Scientist: The target is a RelE/ParE family toxin from a type II toxin-antitoxin system of Flavobacteriaceae. Its sequence is: MVRTIRWTSRADRIFTEILEFYYRSTKSKSYSRKLNREIDEVLELIKIYPFLGMPSDVAYTRVFVSGHFKIFYEVKPDEIVVQLVWDTRQDPEKFPLT

The starting binder is an antibody Fv, numbered sequentially along each chain: VH: EVQLVESGGGLIQPGGSLRLSCAASGFTFSDGKMSWVRQAPGKGLEWVSVIDGEGDTDYADSVKGRFTISRDNSKNTLYLQMSSLRAEDTAVYYCARDEYAIMVYWGQGTMVTVSS VL: DIQMTQSPFTLSASVGDRVTITCRASQSINNLLNWYQQKPGKAPKLLIYAVRGLQSGVPSRFSGSESGTDFTLTISSLQPEDFATYYCQQKFGYTYTFGQGTKVEIK

In silico complex, binder last:
Amino acid sequence: MVRTIRWTSRADRIFTEILEFYYRSTKSKSYSRKLNREIDEVLELIKIYPFLGMPSDVAYTRVFVSGHFKIFYEVKPDEIVVQLVWDTRQDPEKFPLT
Amino acid sequence: EVQLVESGGGLIQPGGSLRLSCAASGFTFSDGKMSWVRQAPGKGLEWVSVIDGEGDTDYADSVKGRFTISRDNSKNTLYLQMSSLRAEDTAVYYCARDEYAIMVYWGQGTMVTVSS
Amino acid sequence: DIQMTQSPFTLSASVGDRVTITCRASQSINNLLNWYQQKPGKAPKLLIYAVRGLQSGVPSRFSGSESGTDFTLTISSLQPEDFATYYCQQKFGYTYTFGQGTKVEIK
């Protein structure tokens, strides 16, 4: 019963924007690579322990906190769906999940 | 058989410097995170620092700027360079294999005493 | 800054007793909470990872659970070799936090 990881189009776009922002602002790929490795490690662990994240205020969605980032995901029978990687330093009124 | 063996502890005066080593065997050292965790005499465990396989590091606030974690993957060895040592740094220092924030294997520890 | 408060600090029990140790987080945390056993003069040893995962070689009398911000280690029937100090540990943000420890003493 091995689940796969699936990113929604919105989650993938927003995460890509986060990585590009830190590349441009620091003029180095090193923070973006570290963040990407941490997210990948967490997602691999969530495949094994799907309820590793906390319940969230978003229906059917759990949240795992890694550094300044929140990973919002949904557990389905055959997949883990990444709904969002959110930078907690951003304006909370821009939070895209309802 | 996984083994982690710390060395380099000893008696040092406040303000001094000391380098700890941790020799690793029985697992693929280069792939994983390694952490240092310390325990003052009669006290609980305190995380000190972590380094990943790519060399990226994090530190506890209490040691940031004074301690430097490093690794030599060709020697399967983890290091902790300690400087500006204080009495409150007195502890047994353990190295640990850190998998997803889980300290799966621990060394036996090496004692550091910071005293006049 | 998350504090992990263990209770009780010291616990005395007889062989065969059911023992429960609680680790309470000062706020909601990930279910990436681990338990370690440390015997006098020895290094800590991983018992339970991610709330309820049993490390290889750990007897099935050890189990973990969570309810809200409370995380619990249970020993279903205490054995003489379970005399030790137990620590919870988690990572939230960039830092790792251990509880202060619970010493289990055999009566």

Where does it sit?

Colleague: VH meets a charged helical face carrying the target's Lys34, Arg37 and Glu41, while VL covers a more hydrophobic patch around its Leu45, Tyr49, Leu52, Phe64 and Val65. Every structure and outcome here comes from computational prediction, not measurement.

Scientist: Call the best design so far the template. What happens with aspartate in place of both VH Thr57 and VL Asn31?

Colleague: The mutant is a far poorer predicted binder. VH Thr57 hydrogen-bonds through its backbone to target Lys34, and VL Asn31 to the target backbone at Phe51 and Leu52. The mutant has no reliable placement, so neither substitution can be singled out.

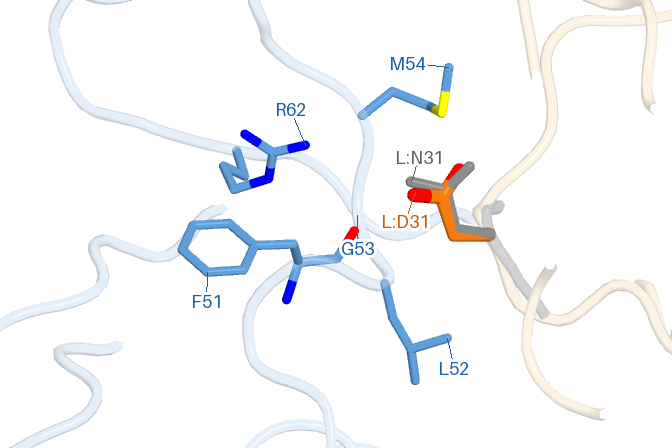
Aspartate (orange) in place of VL Asn31 (gray), with target residues including Phe51 and Leu52 in blue. Each close-up shows one of several predicted models, with close polar atoms joined by dashes; the text follows the consensus of the predictions, so the two can differ.

Scientist: And arginine in place of VL Asn30, with leucine in place of VL Gly93?

Colleague: Predicted affinity decreases sharply. VL Asn30 lies against target Phe64 and bonds to the Val65 backbone, while VL Gly93 grazes target Gly67. Both replacements are bulkier, but without a dependable pose, crowding is only a guess.

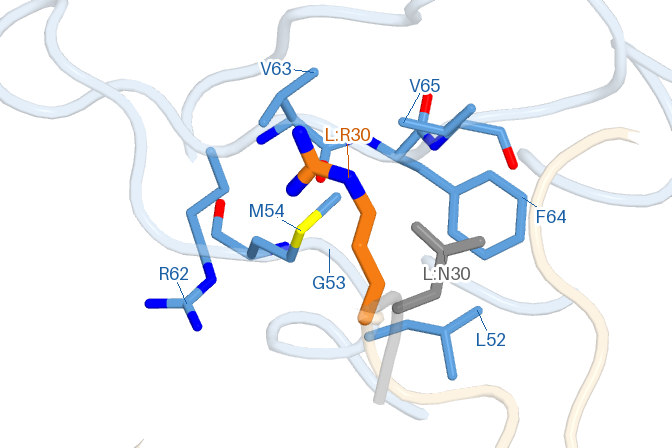
Arginine in place of VL Asn30, overlaid on the template pose near target Phe64 and Val65.

Scientist: What about lysine in place of VH Tyr100 and threonine in place of VL Asn30?

Colleague: That is far inferior by the score. VH Tyr100 rests on target Glu41 and Leu45, and lysine may suit the leucine poorly. The mutant's contacts are uncertain at both positions.

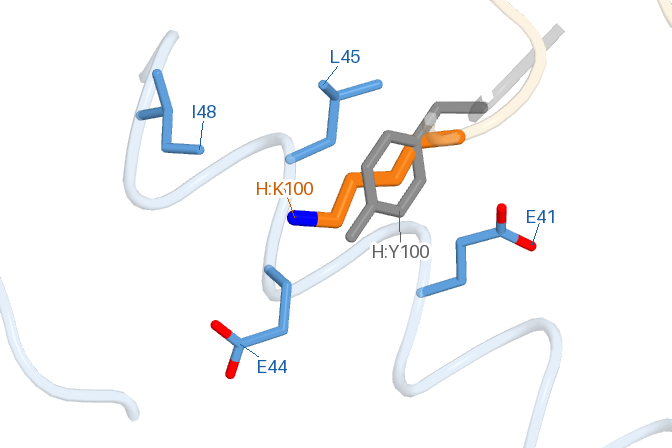
Lysine in place of VH Tyr100, near target Glu41 and Leu45.

Scientist: Glutamine in place of VL Asn30, and leucine in place of VL Tyr49?

Colleague: The modelled interface deteriorates. Glutamine keeps the bond to the target's Val65 backbone. Leucine, in the framework, still touches the target's own Tyr49 but cannot hydrogen-bond to it. Losing that bond or the aromatic ring may matter.

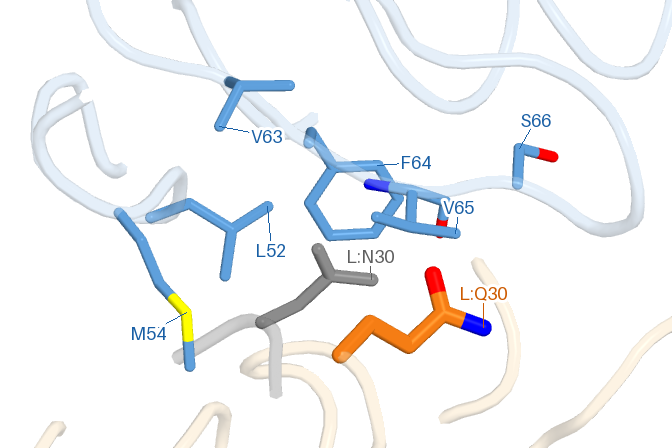
Glutamine in place of VL Asn30, near target Phe64 and Val65.

Scientist: Aspartate in place of VH Glu54, with phenylalanine in place of VL Leu33?

Colleague: It is a poorer predicted binder. Aspartate adds a salt bridge to target Arg37, and VL position 33 makes no lasting target contact either way, so the contacts don't explain the result.

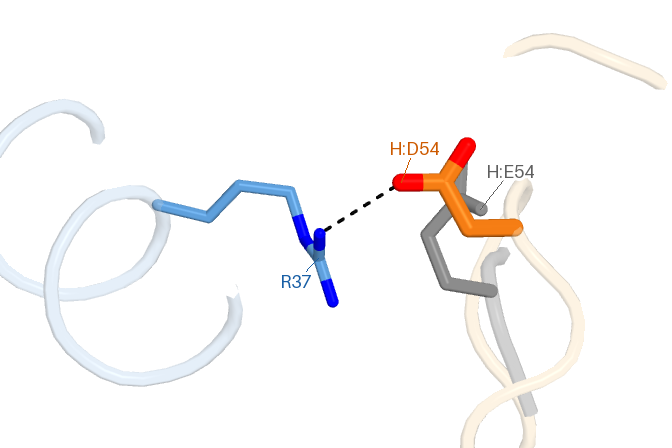
Aspartate in place of VH Glu54, beside target Arg37.

Scientist: How about glutamate in place of VL Leu32 and leucine in place of VL Tyr94?

Colleague: The pair is predicted to be very damaging. The pose shifts: VL position 32 leaves target Leu45 and Leu52 for Phe64 and Ser66, and VL position 94 leaves target Gly67 and His68 for Lys34 and Glu38. A charge probably fits that hydrophobic patch badly.

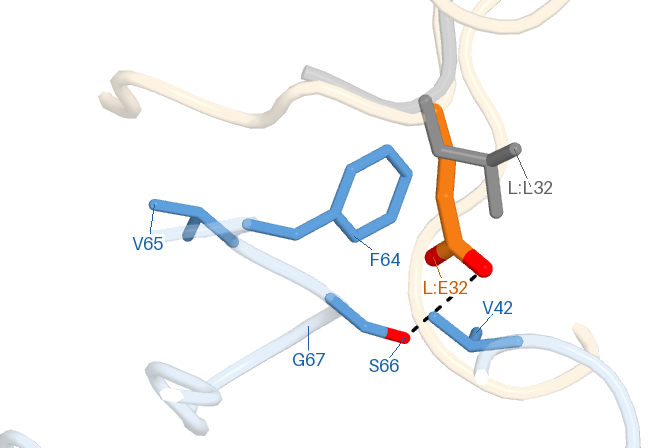
Glutamate in place of VL Leu32, near target Phe64 and Ser66, with the old binder overlaid on the new pose.

Scientist: Tyrosine in place of VH Asp56, and isoleucine in place of VL Phe92?

Colleague: Predicted affinity decreases. Tyrosine lies against target Lys34 and Arg37 but gives up aspartate's salt bridge to the arginine. Isoleucine loses phenylalanine's contact with target Val65. Either loss could contribute.

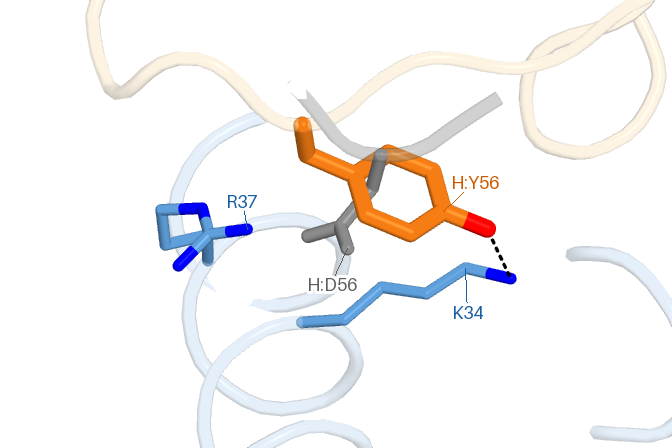
Tyrosine in place of VH Asp56, beside target Lys34 and Arg37.

Scientist: Arginine in place of VH Tyr100, with tyrosine in place of VL Leu32?

Colleague: This mutant is a much poorer predicted binder. Both original residues touch target Leu45, so that nonpolar contact may be disrupted, though no trustworthy pose emerges to show it.

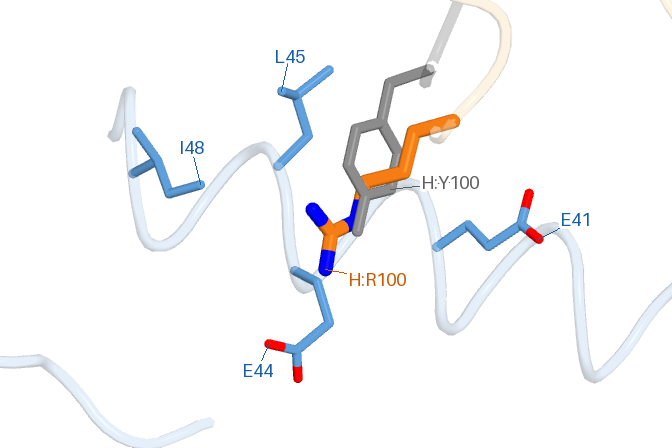
Arginine in place of VH Tyr100, near target Glu41 and Leu45.

Scientist: Leucine in place of VH Tyr100, and phenylalanine in place of VL Gly93?

Colleague: The modelled interface improves, and this mutant becomes the template. Where glycine in CDR-L3 only brushes target Gly67, phenylalanine nestles against the target's Tyr31, Lys34, Leu35 and Glu38. The CDR-H3 leucine keeps target Leu45 and trades Glu41 for Glu44.

The pose shifts too, with VH Asp56 now bridging to target Arg33 instead of Arg37. Burying the new ring plausibly helps, but neither substitution is tested alone.

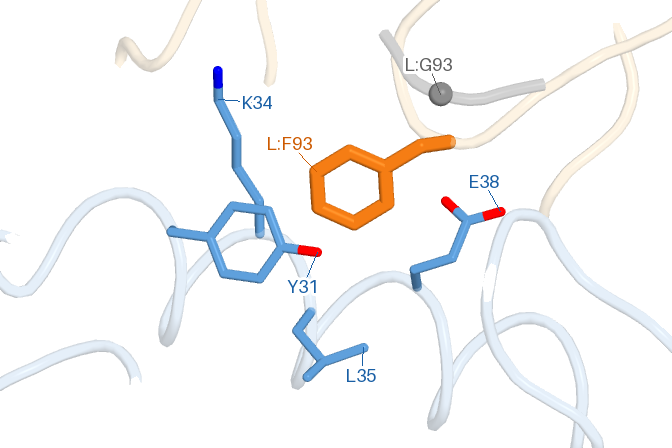
Phenylalanine in place of VL Gly93, near target Tyr31, Lys34, Leu35 and Glu38, with the old binder overlaid on the new pose.

Scientist: From there, glutamate in place of VH Asp56 and aspartate in place of VH Leu100?

Colleague: That is inferior by the score. In a shifted pose, glutamate loses VH Asp56's bonds to target Ser30 and Arg33. The new aspartate keeps target Leu45 but loses Glu44, which may repel it.

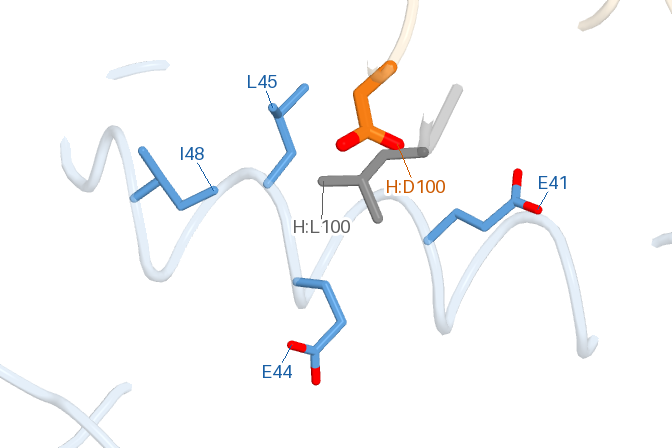
Aspartate in place of VH Leu100, near target Glu44 and Leu45.

Scientist: Serine in place of VH Leu100, with tryptophan in place of VL Tyr94?

Colleague: Predicted affinity decreases. Tryptophan keeps tyrosine's contact with target Lys34 and adds a bond to its backbone. Serine, however, reaches only target Leu45, which VH Ile102 stops touching. It may be too small and polar to cover this surface.

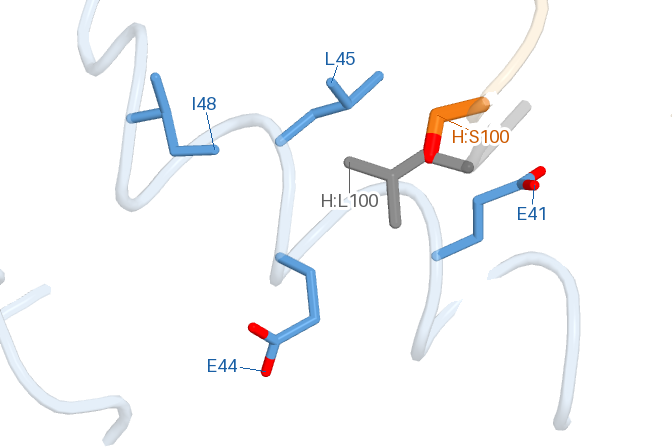
Serine in place of VH Leu100, near target Glu44 and Leu45.

Scientist: Isoleucine in place of VH Leu100, and leucine in place of VL Tyr94?

Colleague: The modelled interface deteriorates greatly. Isoleucine retains target Glu44 and Leu45 and adds Glu41, but the VL leucine scarcely reaches target Lys34, and VH Asp56 loses its bonds to target Ser30 and Arg33. Both mutants with leucine at VL position 94 fare badly, which casts suspicion on it without isolating it.

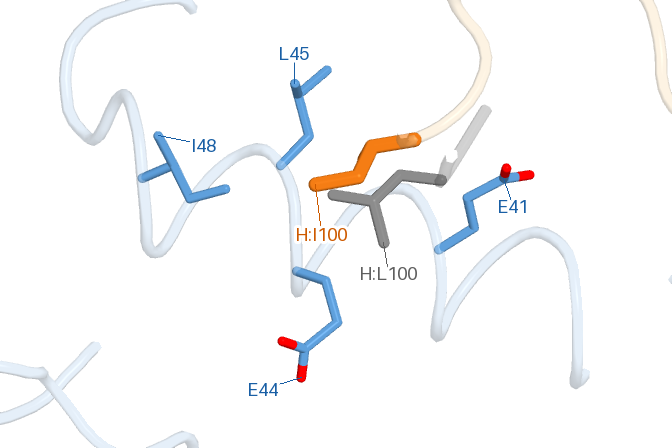
Isoleucine in place of VH Leu100, near target Glu41, Glu44 and Leu45.

Scientist: What of valine in place of VH Asp31 and leucine in place of VL Ile29?

Colleague: They are predicted to be damaging. Valine loses aspartate's backbone hydrogen bond to target Arg37, perhaps because the loop moves. VL position 29 hardly meets the target with either side chain.

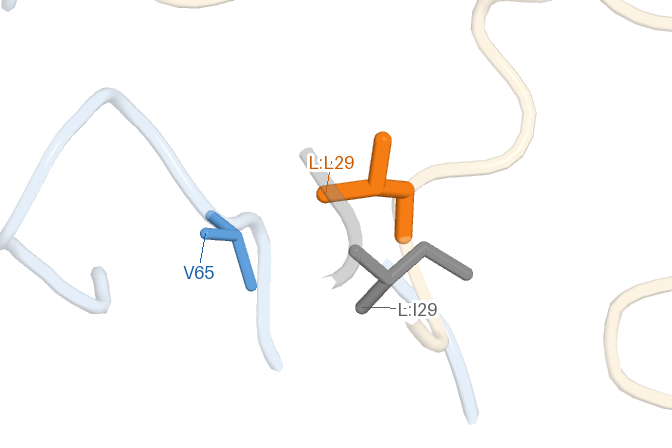
Leucine in place of VL Ile29, near target Val65.

Scientist: Aspartate in place of VH Glu54, now with serine in place of VL Asn30?

Colleague: This is a better predicted binder, and both substitutions enter the template. Aspartate turns a glancing contact with target Arg37 into a salt bridge. Serine bonds to the target's Gly67 backbone, which asparagine only skims in this pose, and the VH Ala101 backbone gains a bond to target Glu41. The same aspartate appears in an earlier, poorer mutant, so the partner substitution or the pose seems to matter.

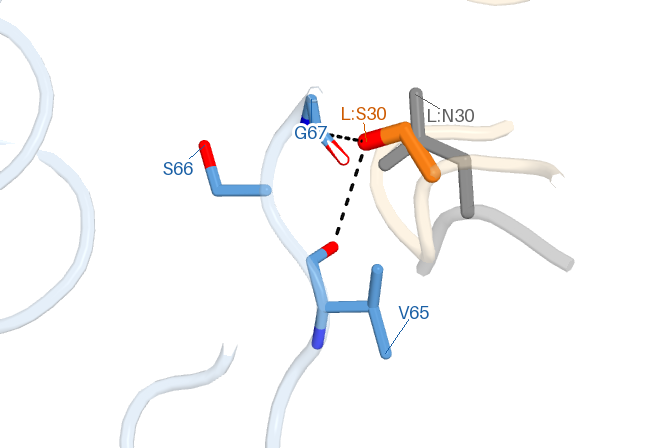
Serine in place of VL Asn30, beside target Val65, Ser66 and Gly67.

Scientist: Phenylalanine in place of VH Asp54, and asparagine in place of VL Tyr49?

Colleague: Predicted affinity decreases steeply. The substitutions remove the charge that pairs with target Arg37 and the ring that now rests on target Leu45. Either could matter, but the mutant cannot be placed with any certainty.

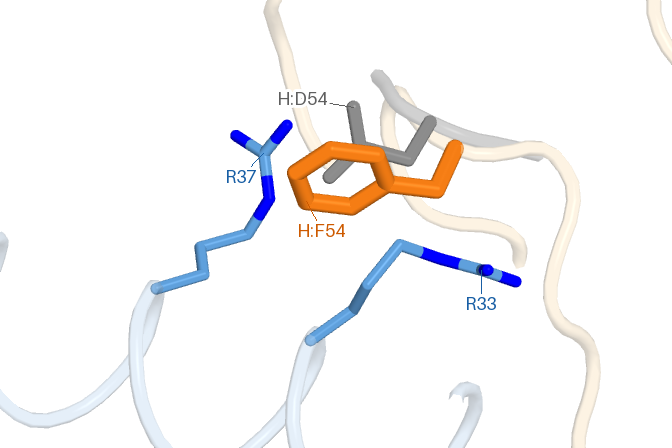
Phenylalanine in place of VH Asp54, overlaid on the template pose near target Arg33 and Arg37.

Scientist: Threonine in place of VL Ser30, with phenylalanine in place of VL Tyr49?

Colleague: The mutant is superior by the score and becomes the template. Threonine bonds to the target backbone at Val65 instead of Gly67. Phenylalanine extends the ring's contact from target Leu45 to Tyr49 and Leu52 as well, although VH Ala101 loses its bond. Dropping the hydroxyl may let the ring settle into this hydrophobic patch, but threonine could share the credit.

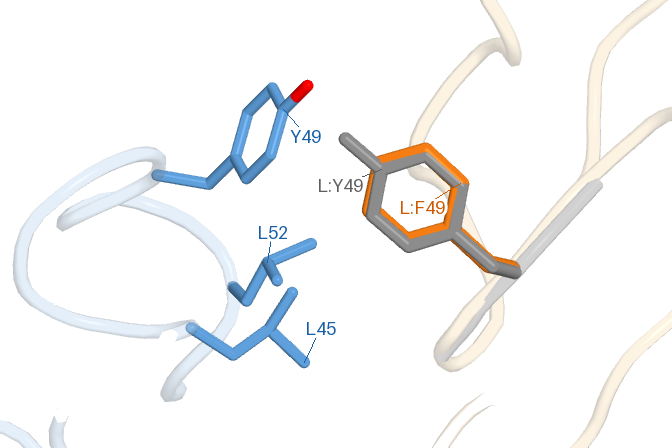
Phenylalanine in place of VL Tyr49, near target Leu45, Tyr49 and Leu52.

Scientist: Serine in place of VH Gly53, and asparagine in place of VL Lys91?

Colleague: That is predicted to be severely damaging, so the template stands. VL Lys91 forms a salt bridge with target Glu38 that neutral asparagine cannot, and VH Gly53 may leave little room beside target Arg37. Both explanations are inferences, since the mutant's pose is unresolved.

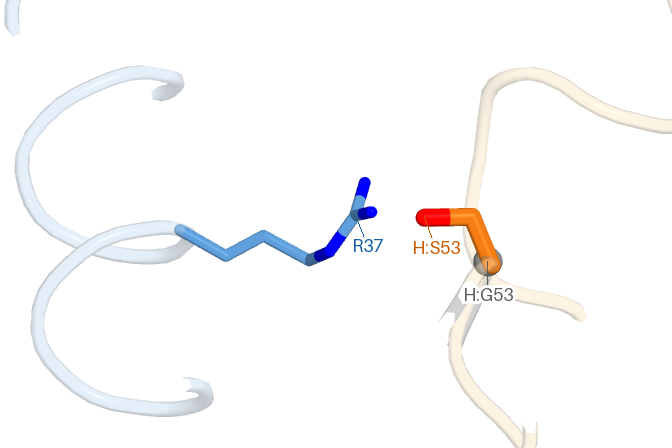
Serine in place of VH Gly53, overlaid on the template pose near target Arg37.

Scientist: Which design is best overall?

Colleague: The one carrying VH Asp54 and Leu100 with VL Thr30, Phe49 and Phe93. It is a far better predicted binder than the start, with a confidently modelled interface: VH: EVQLVESGGGLIQPGGSLRLSCAASGFTFSDGKMSWVRQAPGKGLEWVSVIDGDGDTDYADSVKGRFTISRDNSKNTLYLQMSSLRAEDTAVYYCARDELAIMVYWGQGTMVTVSS VL: DIQMTQSPFTLSASVGDRVTITCRASQSITNLLNWYQQKPGKAPKLLIFAVRGLQSGVPSRFSGSESGTDFTLTISSLQPEDFATYYCQQKFFYTYTFGQGTKVEIK

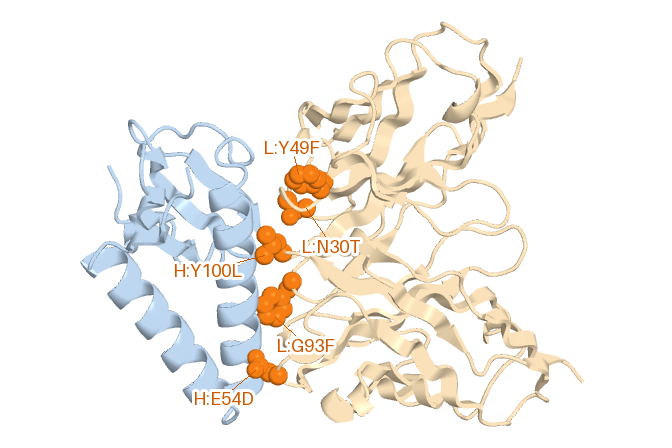
The final complex, with the target pale blue, the binder pale orange and side chains that differ from the start as orange spheres.

Scientist: So what does this target want from a binder?

Colleague: The predictions favor matched charges along the helix: VH aspartates 52, 54 and 56 facing target Arg33 and Arg37, with VH Lys33 and VL Lys91 facing the acidic patch of target Glu38 and Glu41. They also favor nonpolar cover, with VH Leu100 and VL Phe49 around target Leu45, VL Phe93 against target Tyr31 and Leu35, and VL Tyr94 on target Lys34. Small polar residues at VL positions 30 and 31 suit the target backbone around Val65.

They disfavor mutants with a charge at VH position 100 or VL position 32, without the rings at VL positions 49, 92 or 94, or with those salt bridges removed. Because every substitution comes paired with another, each single preference remains an inference.